The target is a bacterial endonuclease domain-containing protein, possibly just one domain of it.

Target sequence: MFTHTERILWHELCGRRLAGLKFRRQYPVGPYIVDFFCAEKKLVIEIDGDSHVDDLEREAIRTEWLENQGFRVMRFTNREVNKLMTSVLDVIKE

The starting binder is a helical minibinder of 65 residues: MSPEEREFAEGVARVAARRDRTGEPEALARAALENLRENEDDEDEIRRHGRNAARVILEQARRRQ

Predicted structure:
Amino acid sequence: MFTHTERILWHELCGRRLAGLKFRRQYPVGPYIVDFFCAEKKLVIEIDGDSHVDDLEREAIRTEWLENQGFRVMRFTNREVNKLMTSVLDVIKE
Amino acid sequence: MSPEEREFAEGVARVAARRDRTGEPEALARAALENLRENEDDEDEIRRHGRNAARVILEQARRRQ
Repeated sequence: MFTHTERILWHELCGRRLAGLKFRRQYPVGPYIVDFFCAEKKLVIEIDGDSHVDDLEREAIRTEWLENQGFRVMRFTNREVNKLMTSVLDVIKE
Repeated sequence: MSPEEREFAEGVARVAARRDRTGEPEALARAALENLRENEDDEDEIRRHGRNAARVILEQARRRQ
């Protein structure tokens, strides 16, 4: 499923629009499917969706696994992407 | 198929299962190709990864029988 928030961020990332970096979306990394992925920077980007308490534990395990593989995990809220896109893109570029 | 190729193919199959609600093997294989085309530029790699994903999809369907 491609949420509105994912769609607007993907529009900024696809086609090497951001600093010439190659992003992928809905990409398998190990046992997980990540929202956005840049191999060159070893960067995983996650947009926070609805969460239950059980999901928080699973999210912690997921993040730890990704970080143990050497990936940097960035998380943004729907609000940050919708309202603060310029700042989001600046952080991703760094 | 190498272990690395199988892991990736299994991942692509999981992505396909999120995109196609019918669960039909042919529909899943098409959904896998759609994801690969969004992300990859090299047509030979798209085809190779697509074949690997289709193989995994079929194996999984057979296990459910």

The site on the target spans helical W10, strand residues Y27, P28 and I33, and loop residues M1, K22, R24, R25, Q26, G30 and P31. It offers a positively charged stretch beside a largely nonpolar patch. The binder's first helix lies over the patch, while its second helix and the following loop face the charges.

All structures and binding outcomes here come from computation, not measurement. Each design makes one or more edits to the binder and is compared with the reference, the best design so far.

The first design, R18Q/E38D/E40Q, is predicted to bind far more weakly than the start. Binder R18 rests against target I33, while E38 and E40 form salt bridges with target R25 and R24. The edits shorten one acid and neutralize the other, and no reliable bound structure emerges. Weakened charge pairing is plausible, but the three effects cannot be separated.

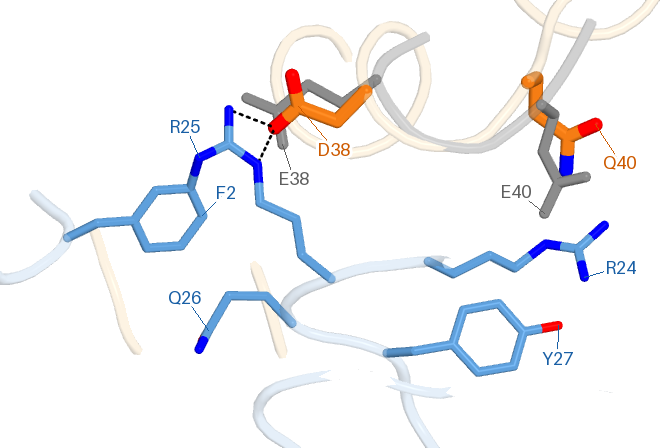
E38D and E40Q near target R24, R25 and Q26, with old side chains gray, new ones orange and target residues blue. Throughout, dashed lines are the polar contacts of just the one model drawn; some don't hold up in repeat predictions, and the text doesn't count them.

R14Q alone is expected to hurt badly. In the first helix, R14 lies against target P31 and hydrogen-bonds to the backbone of G30 and P31. Glutamine is shorter and uncharged, so it may be unable to hold that loop.

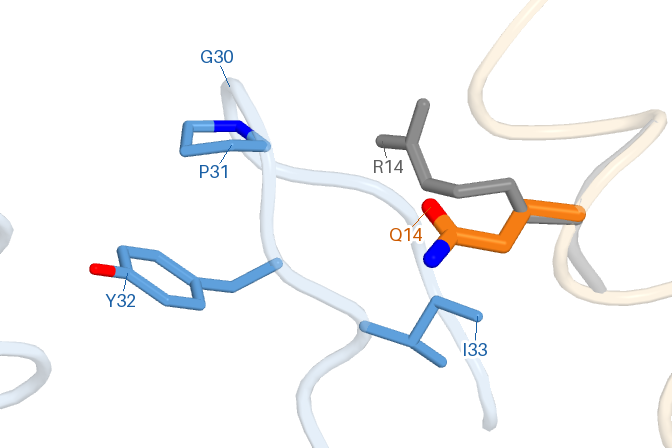
R14Q, overlaid on the reference pose, beside target G30, P31 and I33.

With V12->L, the modelled interface improves. Valine in the first helix only grazes target P28, whereas leucine, one carbon larger, packs against the ring, probably burying more nonpolar surface. Elsewhere, binder E40 gains packing on target R24, and binder R19 loses its hydrogen bond to target Q26. This design becomes the reference.

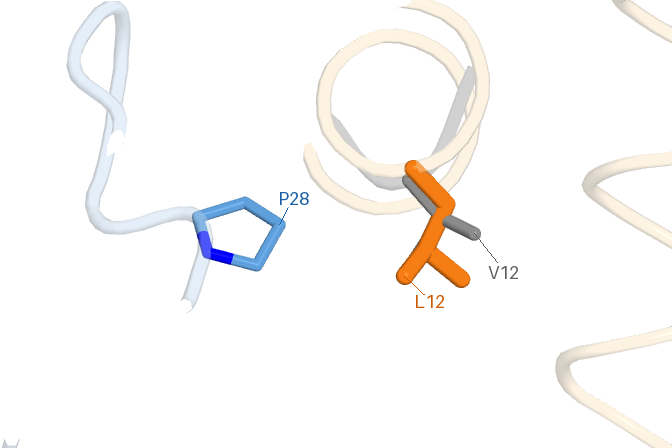
V12L beside target P28.

E7L/F8S/R18E is predicted to be strongly deleterious. Binder E7 only skims target G30 and P31, but F8 covers Y27 and P28, and R18 now hydrogen-bonds to Q26 as well as resting on I33. Serine gives up an aromatic surface and glutamate reverses a charge. Either could explain why the binder finds no dependable placement.

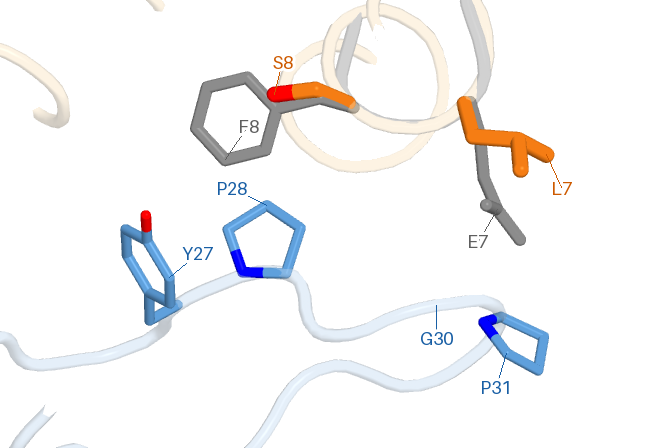
F8S and E7L, overlaid on the reference pose, near target Y27, P28, G30 and P31.

R14Q, this time alongside L12, is again predicted to diminish binding sharply. In this reference, R14 makes only glancing contact with target G30 through I33, so the contacts do not explain a loss this large.

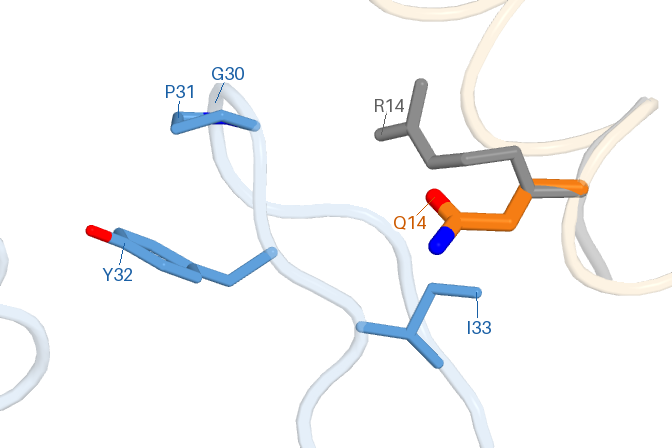
R14Q, overlaid on the reference pose, near target G30 through I33.

The modelled interface deteriorates severely with R18P/N35Q. Proline removes the side chain that meets target Q26 and I33, and it tends to disrupt a helix. In the second helix, N35 hydrogen-bonds to the backbone of target R25 and Q26, and glutamine's extra carbon could misplace the amide. Either edit might be responsible.

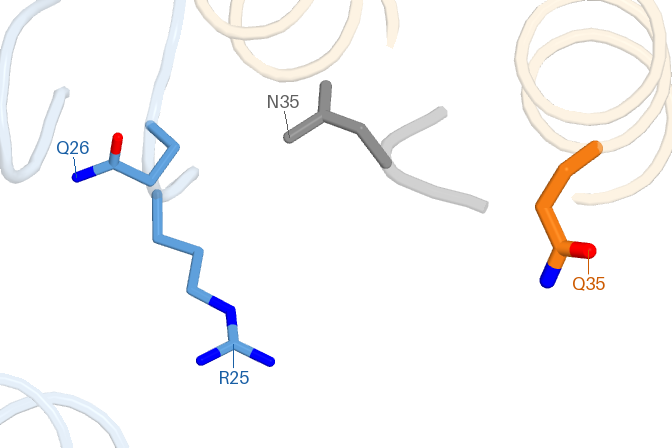
N35Q, overlaid on the reference pose, beside target R25 and Q26.

F8Y/E40R is expected to hurt a great deal. Tyrosine adds a hydroxyl to the ring that sits on target Y27 and P28. Arginine replaces the loop glutamate paired with target R24, turning attraction into likely repulsion. The pair says little about tyrosine by itself.

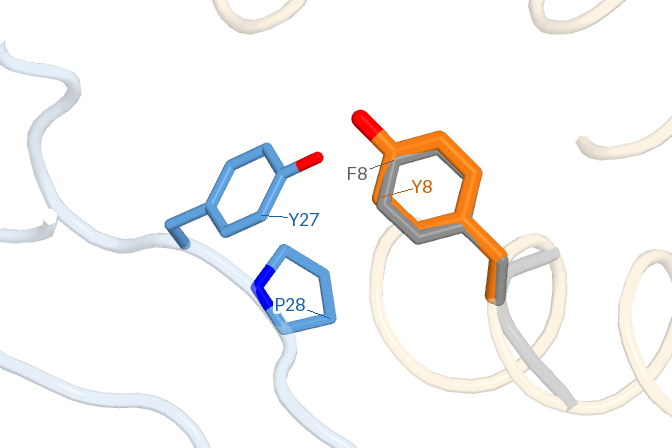
F8Y, overlaid on the reference pose, beside target Y27 and P28.

N39K/E40D is predicted to bind much more weakly. At the end of the second helix, N39 packs against target R24, hydrogen-bonds to the backbone of R25 and makes a backbone hydrogen bond with K22. Lysine would bring a positive charge into this basic stretch, while aspartate keeps the charge of E40 with less reach.

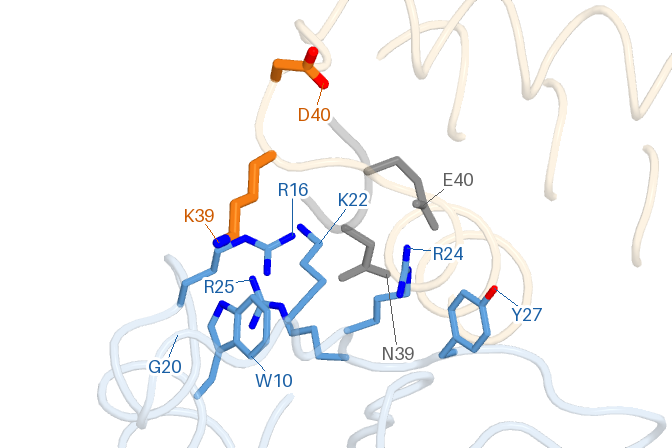
E40D and N39K, overlaid on the reference pose, near target K22, R24 and R25.

On its own, E40->R is predicted to be highly deleterious. The salt bridge to target R24 is no longer possible, and a positive side chain near R24 and K22 is probably repelled. This edit alone could therefore account for the earlier result with F8Y/E40R.

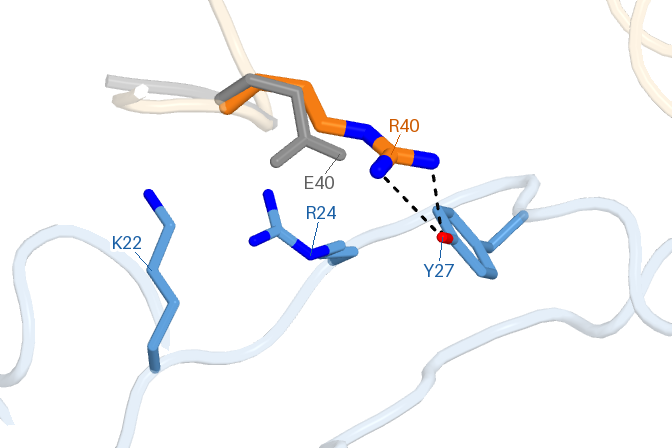
E40R near target K22, R24 and Y27.

For N39Y, the prediction is a steep drop in binding. Asparagine's small amide sits close against the target backbone at R24 and R25. A bulky ring probably cannot fit there or reproduce the hydrogen bonding.

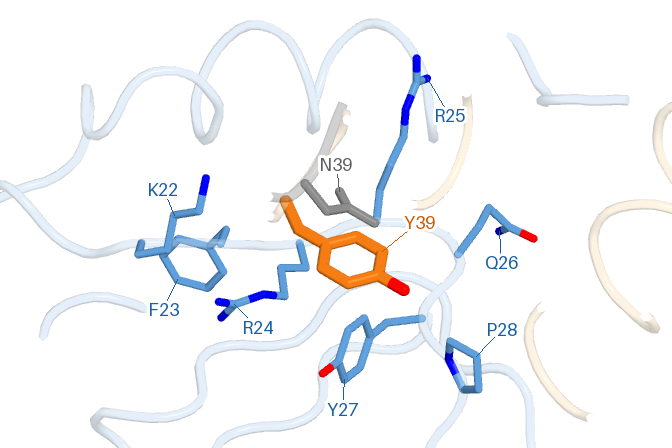
N39Y, overlaid on the reference pose, along target K22 through P28.

R14P/N39D/E40P makes the modelled interface deteriorate drastically. One proline lands within the first helix, another replaces the salt-bridging partner of target R24, and aspartate removes the amide facing the R25 backbone. With folding and contacts both at risk, no single cause stands out.

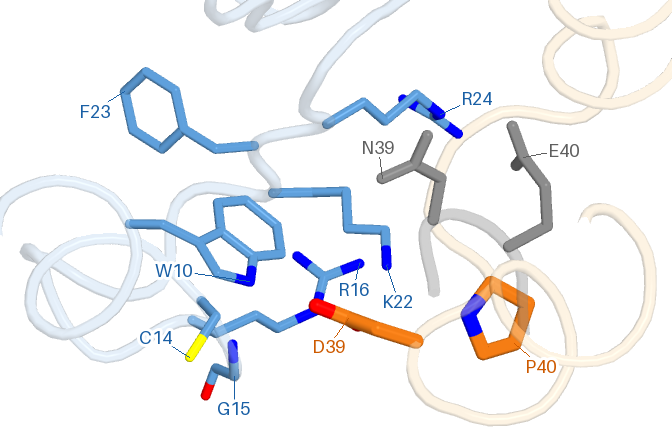
N39D and E40P, overlaid on the reference pose, near target W10, K22 and R24.

N39->D by itself is expected to hurt greatly. Aspartate is about the size of asparagine, and its charge might seem ideal beside target K22, R24 and R25. Its side chain cannot donate a hydrogen bond, however. Together with the tyrosine result, this suggests that the position needs a compact donor for the target backbone.

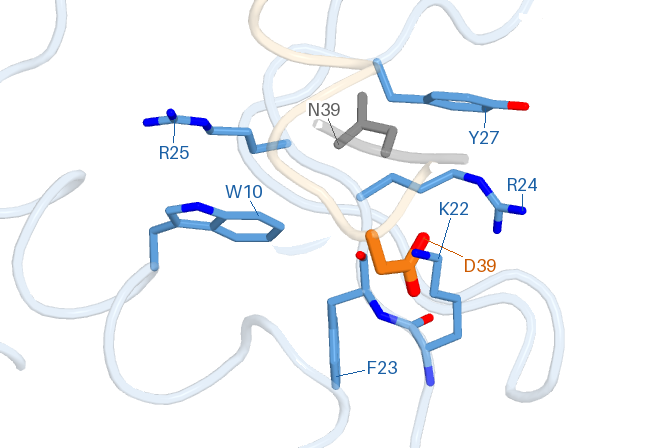
N39D, overlaid on the reference pose, near target K22, R24 and R25.

L12N/R19H is predicted to diminish binding greatly. Histidine should ease the like-charge encounter between binder R19 and target R25, but asparagine puts a polar group where leucine covers target P28. Losing that nonpolar contact is the likelier cause, though it is not tested alone.

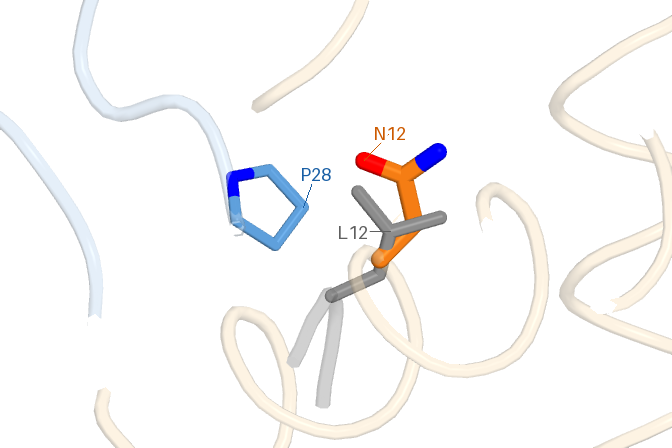
L12N beside target P28.

Much weaker binding is predicted for R18M/E38V. Methionine could still lie on target I33 but is a poor substitute for arginine's hydrogen bond to Q26. Valine cannot form the salt bridge to target R25 and is less at home in a helix. Two polar links go at once, so their shares are unknown.

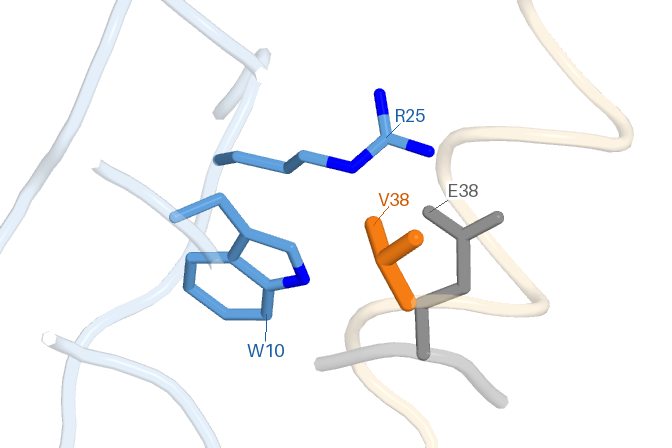
E38V near target W10 and R25.

R14Q/R19T/E40F is predicted to boost binding. Q14 packs against target I33, where arginine only brushed the surface. T19 removes the positive charge near target R25 and lightly touches M1. F40 trades the salt bridge with target R24 for packing on the aromatic Y27. Binder E38, itself unchanged, gains packing on target W10 and R25 and a hydrogen bond to W10.

All three edits enter the reference, and none can take sole credit. R14Q is heavily penalized twice alone yet accommodated here, so its effect appears to depend on its companions. The salt bridge at position 40 also proves dispensable in this setting.

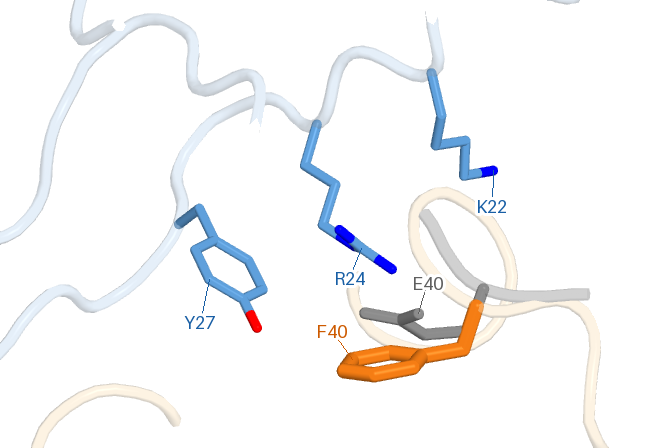
E40F near target K22, R24 and Y27.

R47E/R55E is predicted to be beneficial. Both positions lie in the binder's third helix, with no lasting target contact before or after, so direct contacts do not explain the gain. A more negative binder may suit the basic site, or the edits may steady the binder's own fold. Both are carried forward.

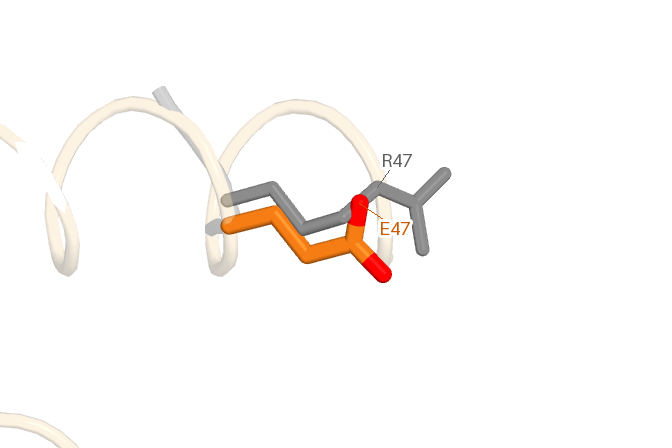
R47E, with no target residue close enough to be drawn.

With E7R/L12F/R18Y, the modelled interface deteriorates sharply. Binder E7 now packs against target G30, L12 against P28, and R18 against I33 while hydrogen-bonding to Q26. A charge reversal and two rigid rings may disturb the seating of the first helix, though their separate effects are unknown.

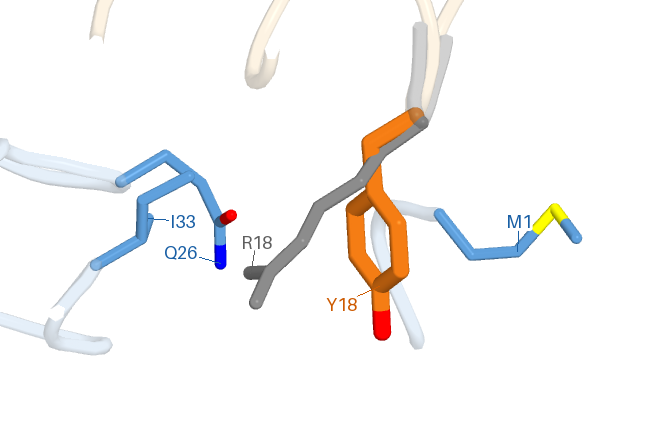
R18Y near target M1, Q26 and I33.

L12M/N39F is predicted to bind far more weakly. Methionine is a fairly mild replacement for the leucine on target P28. Phenylalanine, however, has no side-chain donor for the backbone of target R25 and may crowd R24. The earlier single edits at position 39 make it the stronger suspect.

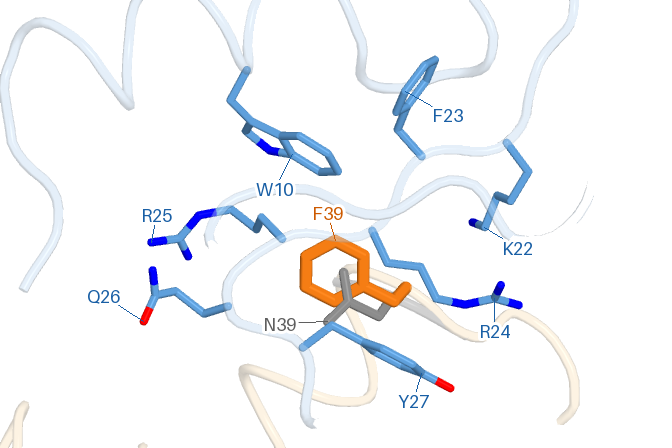
N39F, overlaid on the reference pose, near target W10, R24 and R25.

G11F/Q14F/E38Y is expected to hurt severely. Binder G11 just grazes target P28 and I33, and a ring there may push the helix away. Phenylalanine at 14 adds more bulk beside I33, while tyrosine replaces the glutamate that engages both target W10 and R25. Crowding and lost charge pairing could both contribute.

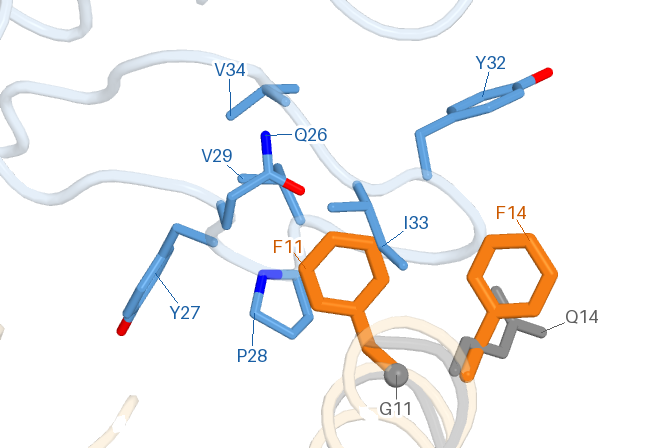
G11F and Q14F, overlaid on the reference pose, near target Y27, P28 and I33.

The best design overall carries V12L/R14Q/R19T/E40F/R47E/R55E. Its interface is modelled with confidence, and it is predicted to bind much more tightly than the start.

Final sequence: MSPEEREFAEGLAQVAARTDRTGEPEALARAALENLRENFDDEDEIERHGRNAAEVILEQARRRQ

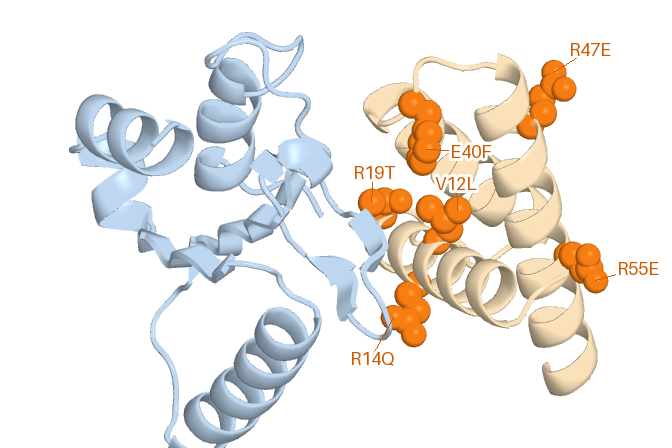
The final complex, with the target pale blue, the binder pale orange and side chains that differ from the start as orange spheres.

Against this target, the predictions favor a close nonpolar fit over Y27, P28 and I33. Binder F8 and L12 cover P28, with F8 and F40 meeting Y27, while Q14, V15 and R18 lie against I33. Leucine at 12 is the one gain traced to a single edit. Q14, T19 and F40 are supported only as a set.

Along the target's basic stretch, the predictions favor well-placed polar groups. Binder N35 and N39 hydrogen-bond to the backbone, R18 reaches Q26, E38 engages W10 and R25, and D41 pairs with K22. The case for N39 is the firmest, since the others are changed only in combination or, for D41, not at all. Glutamates at 47 and 55, away from the interface, are favored as a pair.

The predictions argue most clearly against replacing N39, placing arginine at 40 or introducing Q14 alone. Combined edits also counsel caution with prolines in the first helix, added bulk at 11, small polar residues at 8 or 12, and the loss of R18 or E38.